User: How does a small helical protein grip a site where exposed aromatic rings lie among acidic side chains and open stretches of backbone? The target is mannose-6-phosphate isomerase from unclassified Actinomycetes, or possibly one domain of it, and the binder has 76 residues.

Target: MGGLAQMDEVKAHVAHERDSEVEGWDGIVSWRTLLSADRTPTAGFTVGTAEIKAGSSVEGALHHHTHHEFYYFTSGNGSVYLDGVEEAVEPGAIVFVPGTMPHFVRNTGTETLCFLYAFATDEFAEVEYVFP

Starting binder: GKVDKEKLREAIERLAEELEREGQSNILAFILTIILMNRNKAILRRNLERIIEKFERQGLDEVAEALERVKEVLFQ

This is the structural model for those sequences.
Amino acid sequence: MGGLAQMDEVKAHVAHERDSEVEGWDGIVSWRTLLSADRTPTAGFTVGTAEIKAGSSVEGALHHHTHHEFYYFTSGNGSVYLDGVEEAVEPGAIVFVPGTMPHFVRNTGTETLCFLYAFATDEFAEVEYVFP
Amino acid sequence: GKVDKEKLREAIERLAEELEREGQSNILAFILTIILMNRNKAILRRNLERIIEKFERQGLDEVAEALERVKEVLFQ
């Protein structure tokens, strides 16, 4: 980057989740944004971690969006609905959701369900949700 | 405009009550994620309008009305 560049620079970035702000609402949902172009000098990936408390008896919020997404599950037990098929997930599971595929995540266990989420786009503000 | 946090909290609490009545509590976490993470007002408005329309199509008018109040607070 030469001289007095006025653009955000995309560059190597190293961080730890403990240094990211915990956001959420009164113990219902919480997340940490780890990579997002509006907060980190990165592009192509919007990534965070999320926690869903146990005790929900509802089906997940069926939705889709144009960007590819994946989940990586780290704690708890859950399921992912993928265009008519529901698959159980446990720690170590990775789920790829192609763009436009209807999906949702559900906590099916008695402990908090924790996972990393990732969108194939620069920042979360670019994700538009469709609710079939 | 600066969002009135007290009014937003009240609107979200009402939405949570209506969602729980309909067995839809899971979508509250998702809606909160959209509201609290999304910095683009135009996209946020469109996302809210789409989910309001979904609940209207399902005949869940009280949920849709509660979502309308959340939208009003966010864009007032």
């Amino acid at each position: 980057m030469g001289g007095l560049a006025q653009m955000d620079e995309v560059k190597a970035h190293v961080a730890h989740e403990r240094d990211s702000e915990v956001e959420g609402w009164d113990g219902i949902v919480s997340w940490r944004t780890l990579l997002s172009a509006d907060r980190t000098p990165t592009a192509g990936f919007t990534v965070g971690t999320a926690e869903i408390k146990a005790g929900s008896s509802v089906e997940g919020a069926l939705h889709h969006h144009t960007h590819h997404e994946f989940y990586y599950f780290t704690s708890g037990n859950g399921s992912v609905y993928l265009d008519g098929v529901e698959e159980a997930v446990e720690p170590g599971a990775i789920v790829f959701v192609p763009g436009t595929m209807p999906h949702f995540v559900r906590n099916t266990g008695t402990e908090t369900l924790c996972f990393l989420y990732a969108f194939a786009t620069d920042e979360f503000a670019e994700v538009e949700y469709v609710f079939p | 405009g600066k969002v009135d946090k007290e009014k937003l909290r009240e609107a979200i609490e009402r939405l949570a009550e209506e969602l729980e009545r309909e067995g839809q509590s899971n979508i509250l976490a998702f809606i909160l994620t959209i509201i609290l993470m999304n910095r683009n007002k135009a996209i946020l408005r469109r996302n809210l309008e789409r989910i309001i329309e979904k609940f209207e199509r399902q005949g869940l008018d009280e949920v849709a009305e509660a979502l309308e109040r959340v939208k009003e607070v966010l864009f007032q």

Expert: It has to cover the rings while finding partners for the polar groups beside them. In the starting design, binder helices 1 and 2 meet the target's W25, and helix 2 extends across the target's W31, Y117, F124 and Y129. Helix 3 follows the target from E126 to F131. All structures and outcomes here are computed predictions, not measurements. Each round applies one or more swaps to the incumbent, the best binder so far.

User: What happens with N47M in helix 3?

Expert: N47 rests against the target's Y129 and hydrogen-bonds to its backbone. With methionine, predicted affinity decreases sharply, and no reliable binding arrangement emerges. Methionine cannot reproduce the amide's hydrogen bonding, which probably leaves that backbone without a partner.

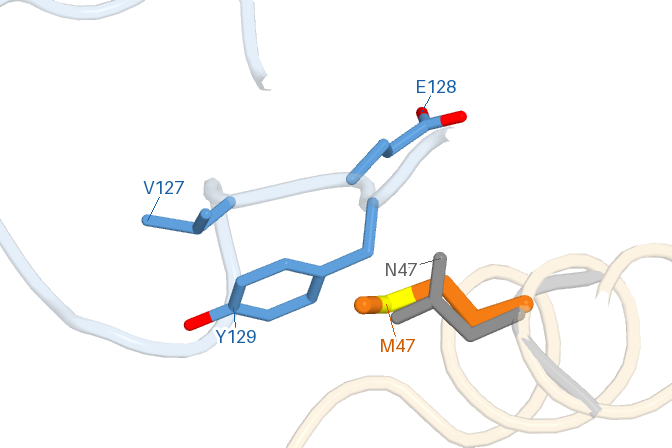
N47M laid onto the earlier pose, with the old side chain gray, the new one orange and target residues V127, E128 and Y129 blue. Each close-up shows one of several predicted models, with close polar atoms joined by dashes; the text counts only contacts that most of the models share.

User: What about N26D with I43M?

Expert: N26 grazes the target loop around V58 and E59, while I43 lies against the target's E126 and E128. The pair scores below the incumbent, and its placement is uncertain. An aspartate near E59 might be repelled, but either swap could be responsible.

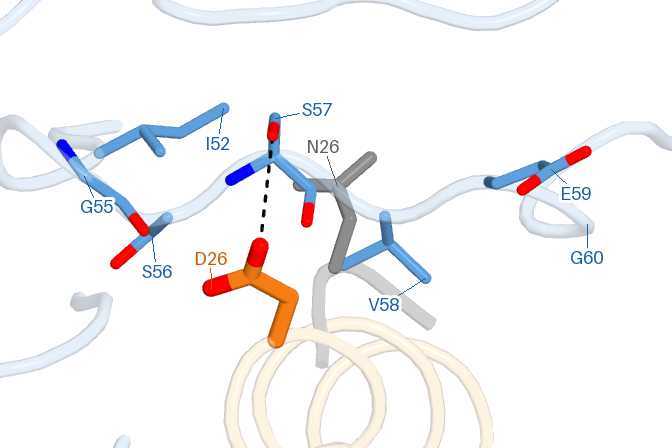
N26D beside the target loop from G55 to G60.

User: How does R50E fare?

Expert: R50, in helix 3, forms a salt bridge with the target's E128, hydrogen-bonds to the backbone of its Y129 and touches its F131. The variant is a far poorer predicted binder, with no dependable pose. Reversing the charge likely turns attraction to E128 into repulsion.

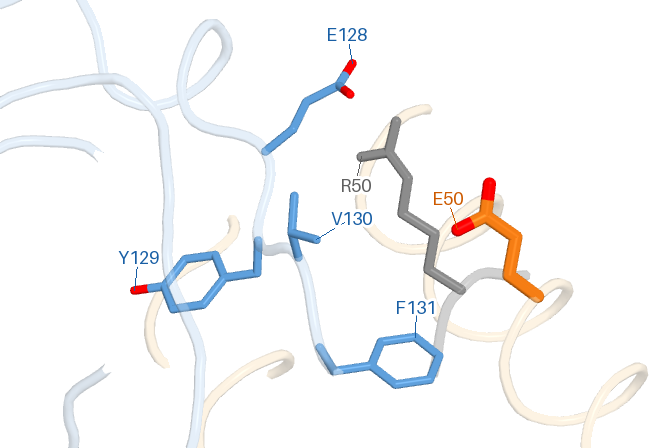
R50E with target residues E128 through F131.

User: And K54G, one helical turn along?

Expert: K54 leans on the target's F131. Glycine is greatly inferior by the score, and the binder cannot be placed with confidence. Removing the side chain may both uncover the ring and loosen helix 3, since glycine favors helices poorly.

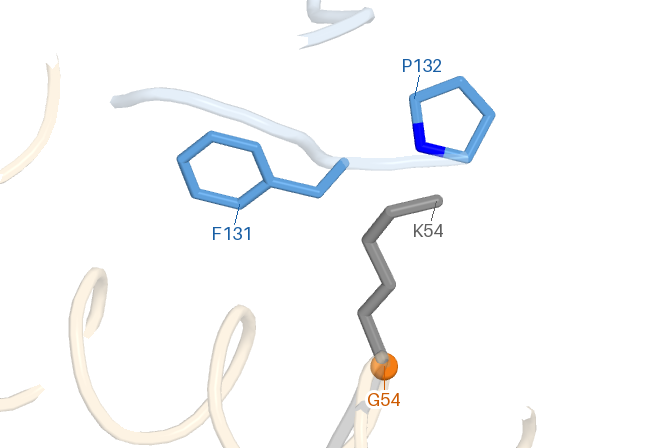
K54G laid onto the earlier pose, near target residues F131 and P132.

User: What does I51L do?

Expert: I51 also meets the target's F131 from helix 3. Predicted affinity increases, so this variant becomes the incumbent. Leucine keeps that contact, while the binder's T33 now touches the target's W31, its N38 reaches target A125, and its N47 gains a hydrogen bond to the backbone of target V127. Moving the side chain's branch point may let the helices settle more closely.

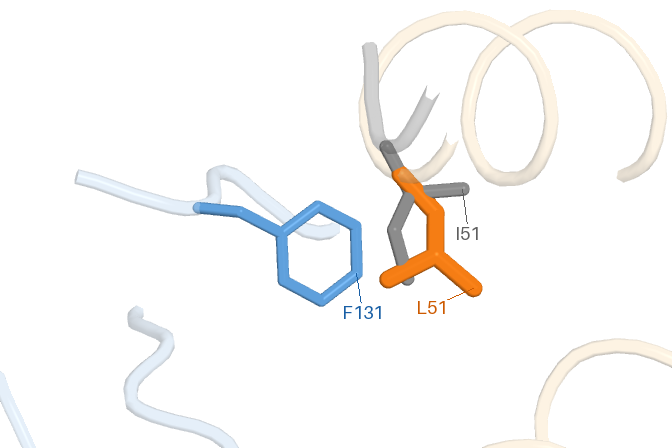
I51L beside the target's F131.

User: With L51 in place, what about N38L?

Expert: N38 sits in the loop after helix 2, against the target's F124 and A125. Leucine scores far below the incumbent and leaves the pose unresolved. Although those neighbors are nonpolar, the loop may need asparagine's ability to support a turn and form hydrogen bonds.

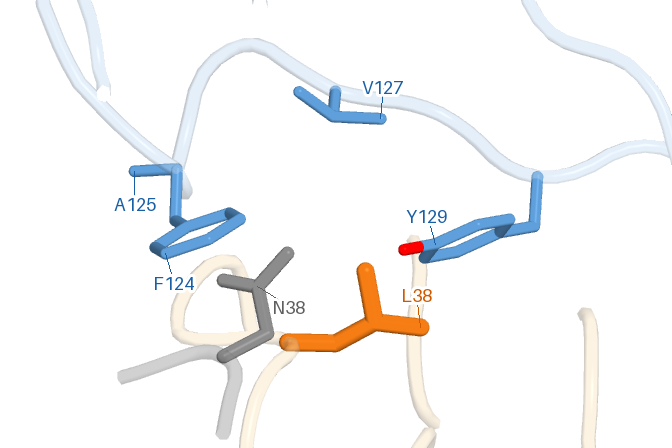
N38L among target residues F124, A125, V127 and Y129.

User: What comes of M37K?

Expert: M37, at the end of helix 2, nestles among the target's W31, Y117 and F124. Predicted affinity is essentially unchanged, so the incumbent stays. Lysine keeps those contacts and adds a hydrogen bond to Y117. That bond may roughly repay the cost of partly burying a charge.

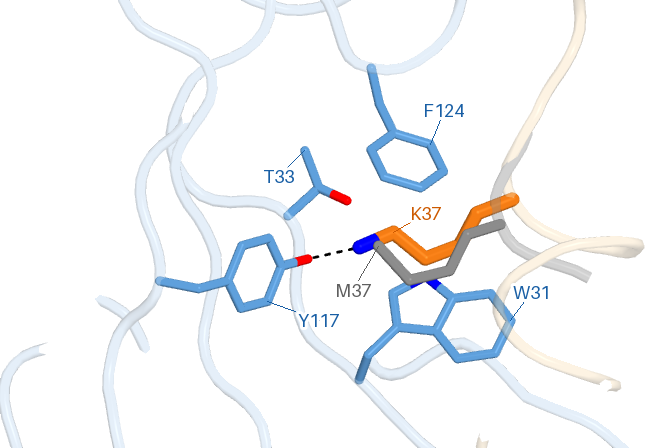
M37K with target residues W31, T33, Y117 and F124.

User: And R9M together with L36V?

Expert: R9 in helix 1 touches the target's W25, and L36 in helix 2 touches its W25 and W31. This is a poorer predicted binder, with no trustworthy placement. Valine may be too short to span the tryptophans, though the loss of arginine could matter as well.

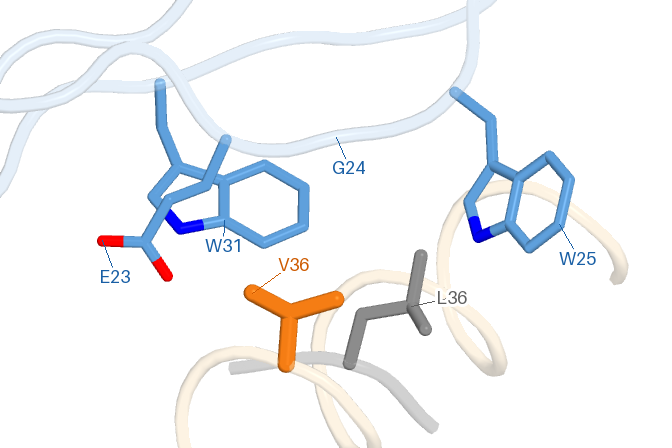
L36V near target residues E23, G24, W25 and W31.

User: What if M37K is paired with N26G?

Expert: In the incumbent, N26 touches the target's S57 and hydrogen-bonds to the backbone of its E59, while M37 occupies the same aromatic cluster. The pair scores above the incumbent, and both swaps are carried forward. G26 makes a backbone-to-backbone hydrogen bond with S57, K37 bonds to target Y117, and the binder's K54 bonds to the backbone of target P132. Since M37K alone made little difference, glycine probably supplies the gain, at least alongside K37, perhaps by letting the backbones approach.

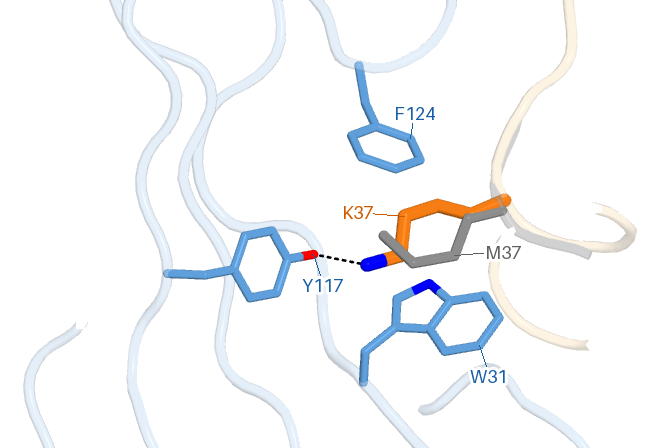
M37K among target residues W31, Y117 and F124.

User: How do G26D and K54Y fare?

Expert: G26 has that bond to target S57, and K54 contacts the target's G60, F131 and P132. Predicted affinity decreases. D26 touches S57 without the backbone bond and puts negative charge near target E59. Y54 lies against F131 and P132 but loses the hydrogen bond to the latter. Either change could contribute.

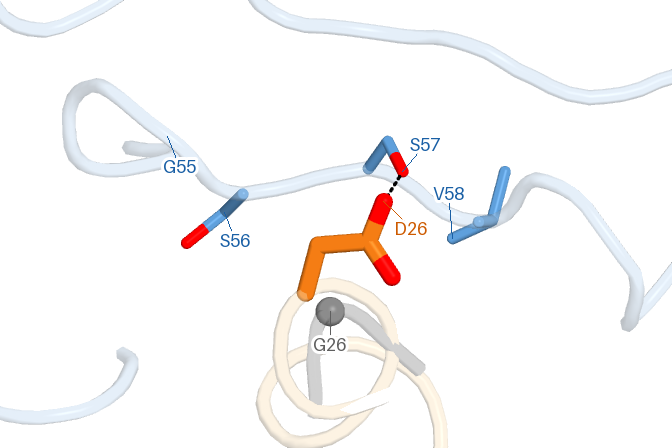
G26D beside target residues G55 through V58.

User: What about N47H, R50I and R57M, all in helix 3?

Expert: Each old residue hydrogen-bonds to target backbone: N47 at V127 and Y129, R50 at Y129, and R57 at F131. R50 also pairs with target E128. The variant is inferior by the score. H47 and I50 only brush the target, and M57 makes no lasting contact. Losing this row of bonds is the likely cause, though the individual shares are unknown.

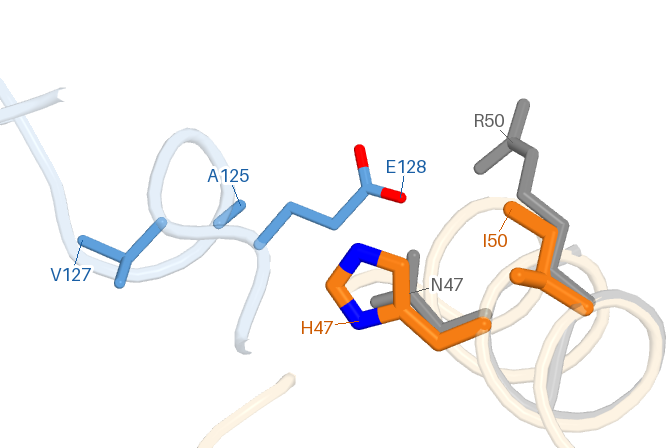
N47H and R50I near target residues A125, V127 and E128, with the old binder laid onto the new pose.

User: And I43Q with R50N?

Expert: I43 rests on the target's E126 and E128, while R50 engages its E128, Y129 and F131. The result is a better predicted binder and the new incumbent. Q43 lies along target A125, V127 and E128. N50 hydrogen-bonds to E128 and retains both the Y129 backbone bond and the F131 contact. Elsewhere, the binder's R39 gains a salt bridge to target E21. Neither swap is isolated, but position 50 apparently can do without a positive charge when hydrogen bonding is preserved.

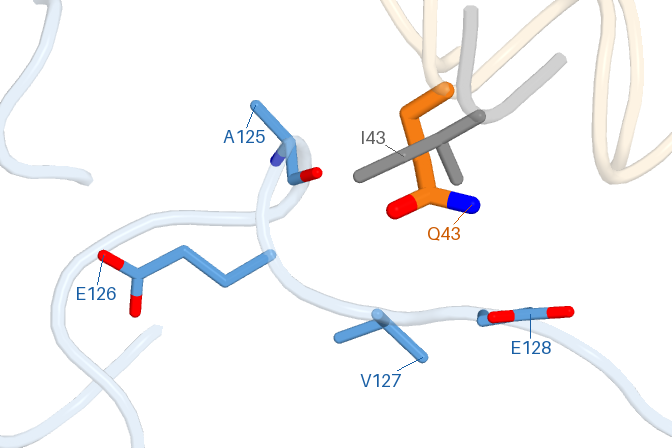
I43Q alongside target residues A125 through E128.

User: What do T33S and V63M do?

Expert: T33 in helix 2 only skims the target's V29 and W31 in this incumbent, and V63 in helix 4 has no consistent target contact. Together they score below the incumbent. S33 touches W31 and M63 stays off the interface, while the salt bridge from binder R39 to target E21 disappears. Other contacts are both gained and lost, leaving no clear explanation.

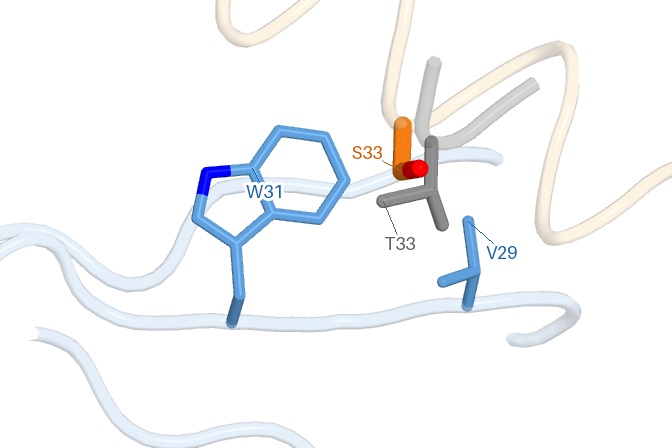
T33S with target residues V29 and W31.

User: What about I27M, E49D and F75L?

Expert: I27, early in helix 2, touches the target's G60 and A61 and shares a backbone hydrogen bond with its S57. E49 in helix 3 and F75 in helix 4 make no persistent contact. This variant is superior by the score, and all three swaps are kept. M27 still touches G60 and A61 but lacks the S57 bond, and D49 and L75 remain off the interface. The contacts do not explain the gain.

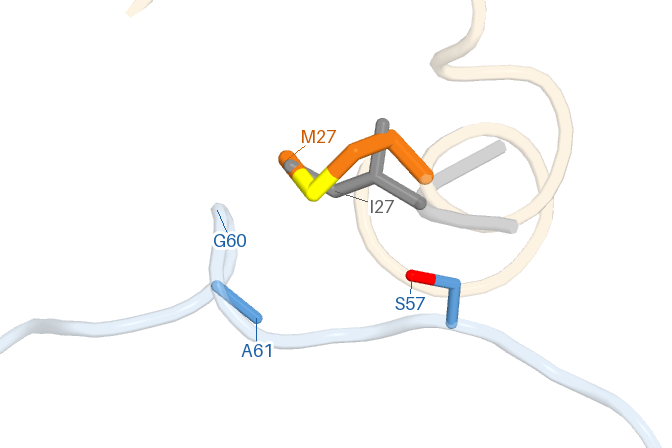
I27M near target residues S57, G60 and A61.

User: How does I34F with K54E turn out?

Expert: I34 in helix 2 sits against the target's Y129 and F131. K54 touches F131 too and bonds to the backbone of target G60. Predicted affinity decreases steeply. F34 keeps Y129 but trades F131 for target F115, Y117 and F124. E54 loses the G60 bond, and the binder's R57 loses its bonds to target backbone. The bulky ring may displace the binder, or the added acid may suit this acidic site poorly.

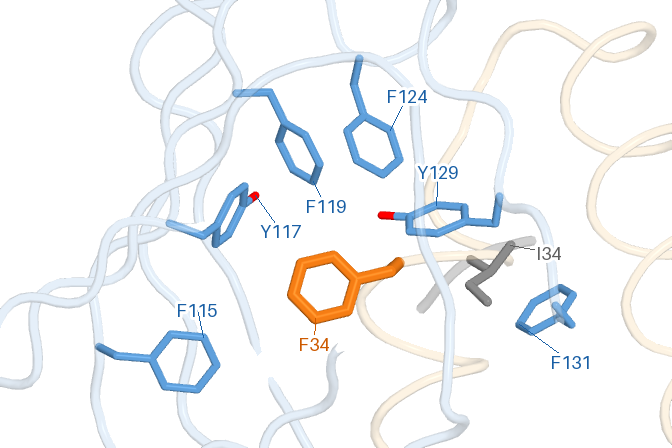
I34F among target residues F115, Y117, F119, F124, Y129 and F131.

User: And F30R with R57L?

Expert: F30 in helix 2 fits among the target's A61, H63, Y129 and F131, while R57 bonds to the backbone of target F131 and P132. The variant scores far below the incumbent and has no convincing pose. Plausibly, arginine is costly in that largely nonpolar niche, and leucine's side chain cannot supply the hydrogen bonds.

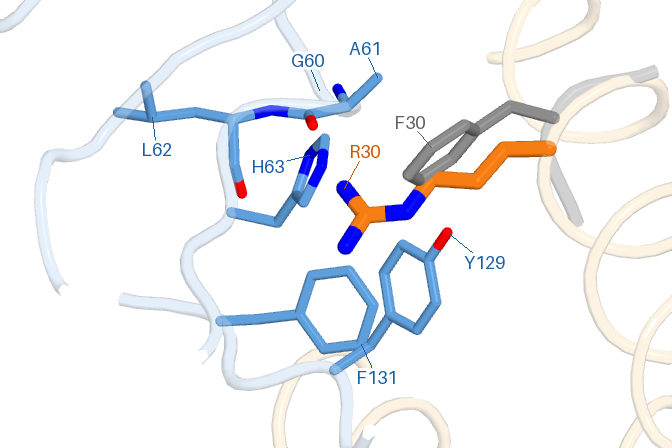
F30R laid onto the earlier pose, near target residues A61, H63, Y129 and F131.

User: What happens with M27D and R39K?

Expert: M27 covers the target's G60 and A61. The binder's loop residue R39 forms salt bridges with target E21 and E23, despite lying against the target's own R39. This is a poorer predicted binder. D27 bonds to the G60 backbone but gives up A61, and K39 keeps only the E23 bridge. Reduced nonpolar contact and lysine's narrower hydrogen-bonding reach may both play a part.

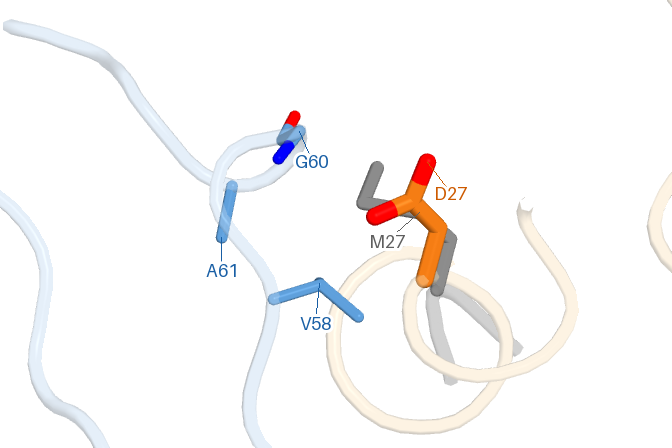
M27D beside target residues V58, G60 and A61.

User: Which design is best overall?

Expert: It is the incumbent carrying N26G, I27M, M37K, I43Q, E49D, R50N, I51L and F75L. It scores far above the start, and its interface is confidently predicted.

Final binder: GKVDKEKLREAIERLAEELEREGQSGMLAFILTIILKNRNKAQLRRNLDNLIEKFERQGLDEVAEALERVKEVLLQ

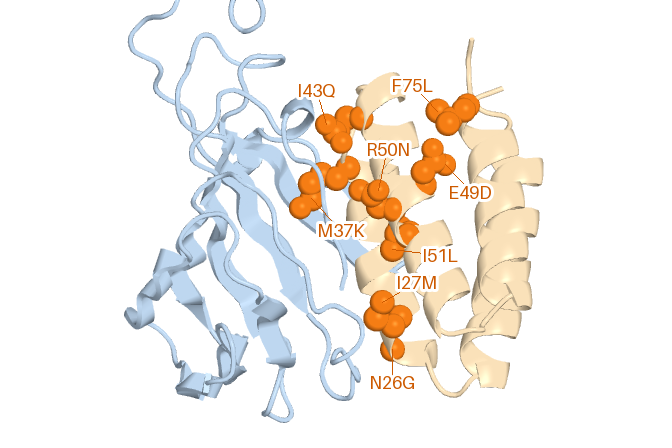
The whole final complex, with the target pale blue, the binder pale orange and side chains that differ from the start as orange spheres.

User: So what does this target want from a binder?

Expert: The predictions favor nonpolar cover for its aromatic rings. The binder's F30, I34 and L51 gather around target F131, with the first two also on target Y129. Binder L8, I12, L32 and L36 cover target W25. Binder position 37 takes a long, flexible methionine or lysine among the target's W31, Y117 and F124.

They also favor hydrogen-bond donors along the target backbone from F124 to P132, supplied by the binder's N38, N47, N50 and R57, with arginine also serving at 50. Around the edges, the best binder has glycine at 26, methionine at 27, glutamine at 43, lysine at 54, and arginine at 39 facing the target's E21 and E23.

The clearest things to avoid, from single swaps, are nonpolar replacements for the binder's N38 or N47, glutamate at 50 and glycine at 54. Combined swaps suggest, less certainly, avoiding acids at 26, 27 and 54, a charge at 30, extra bulk at 34, a shorter side chain at 36 and a nonpolar one at 57.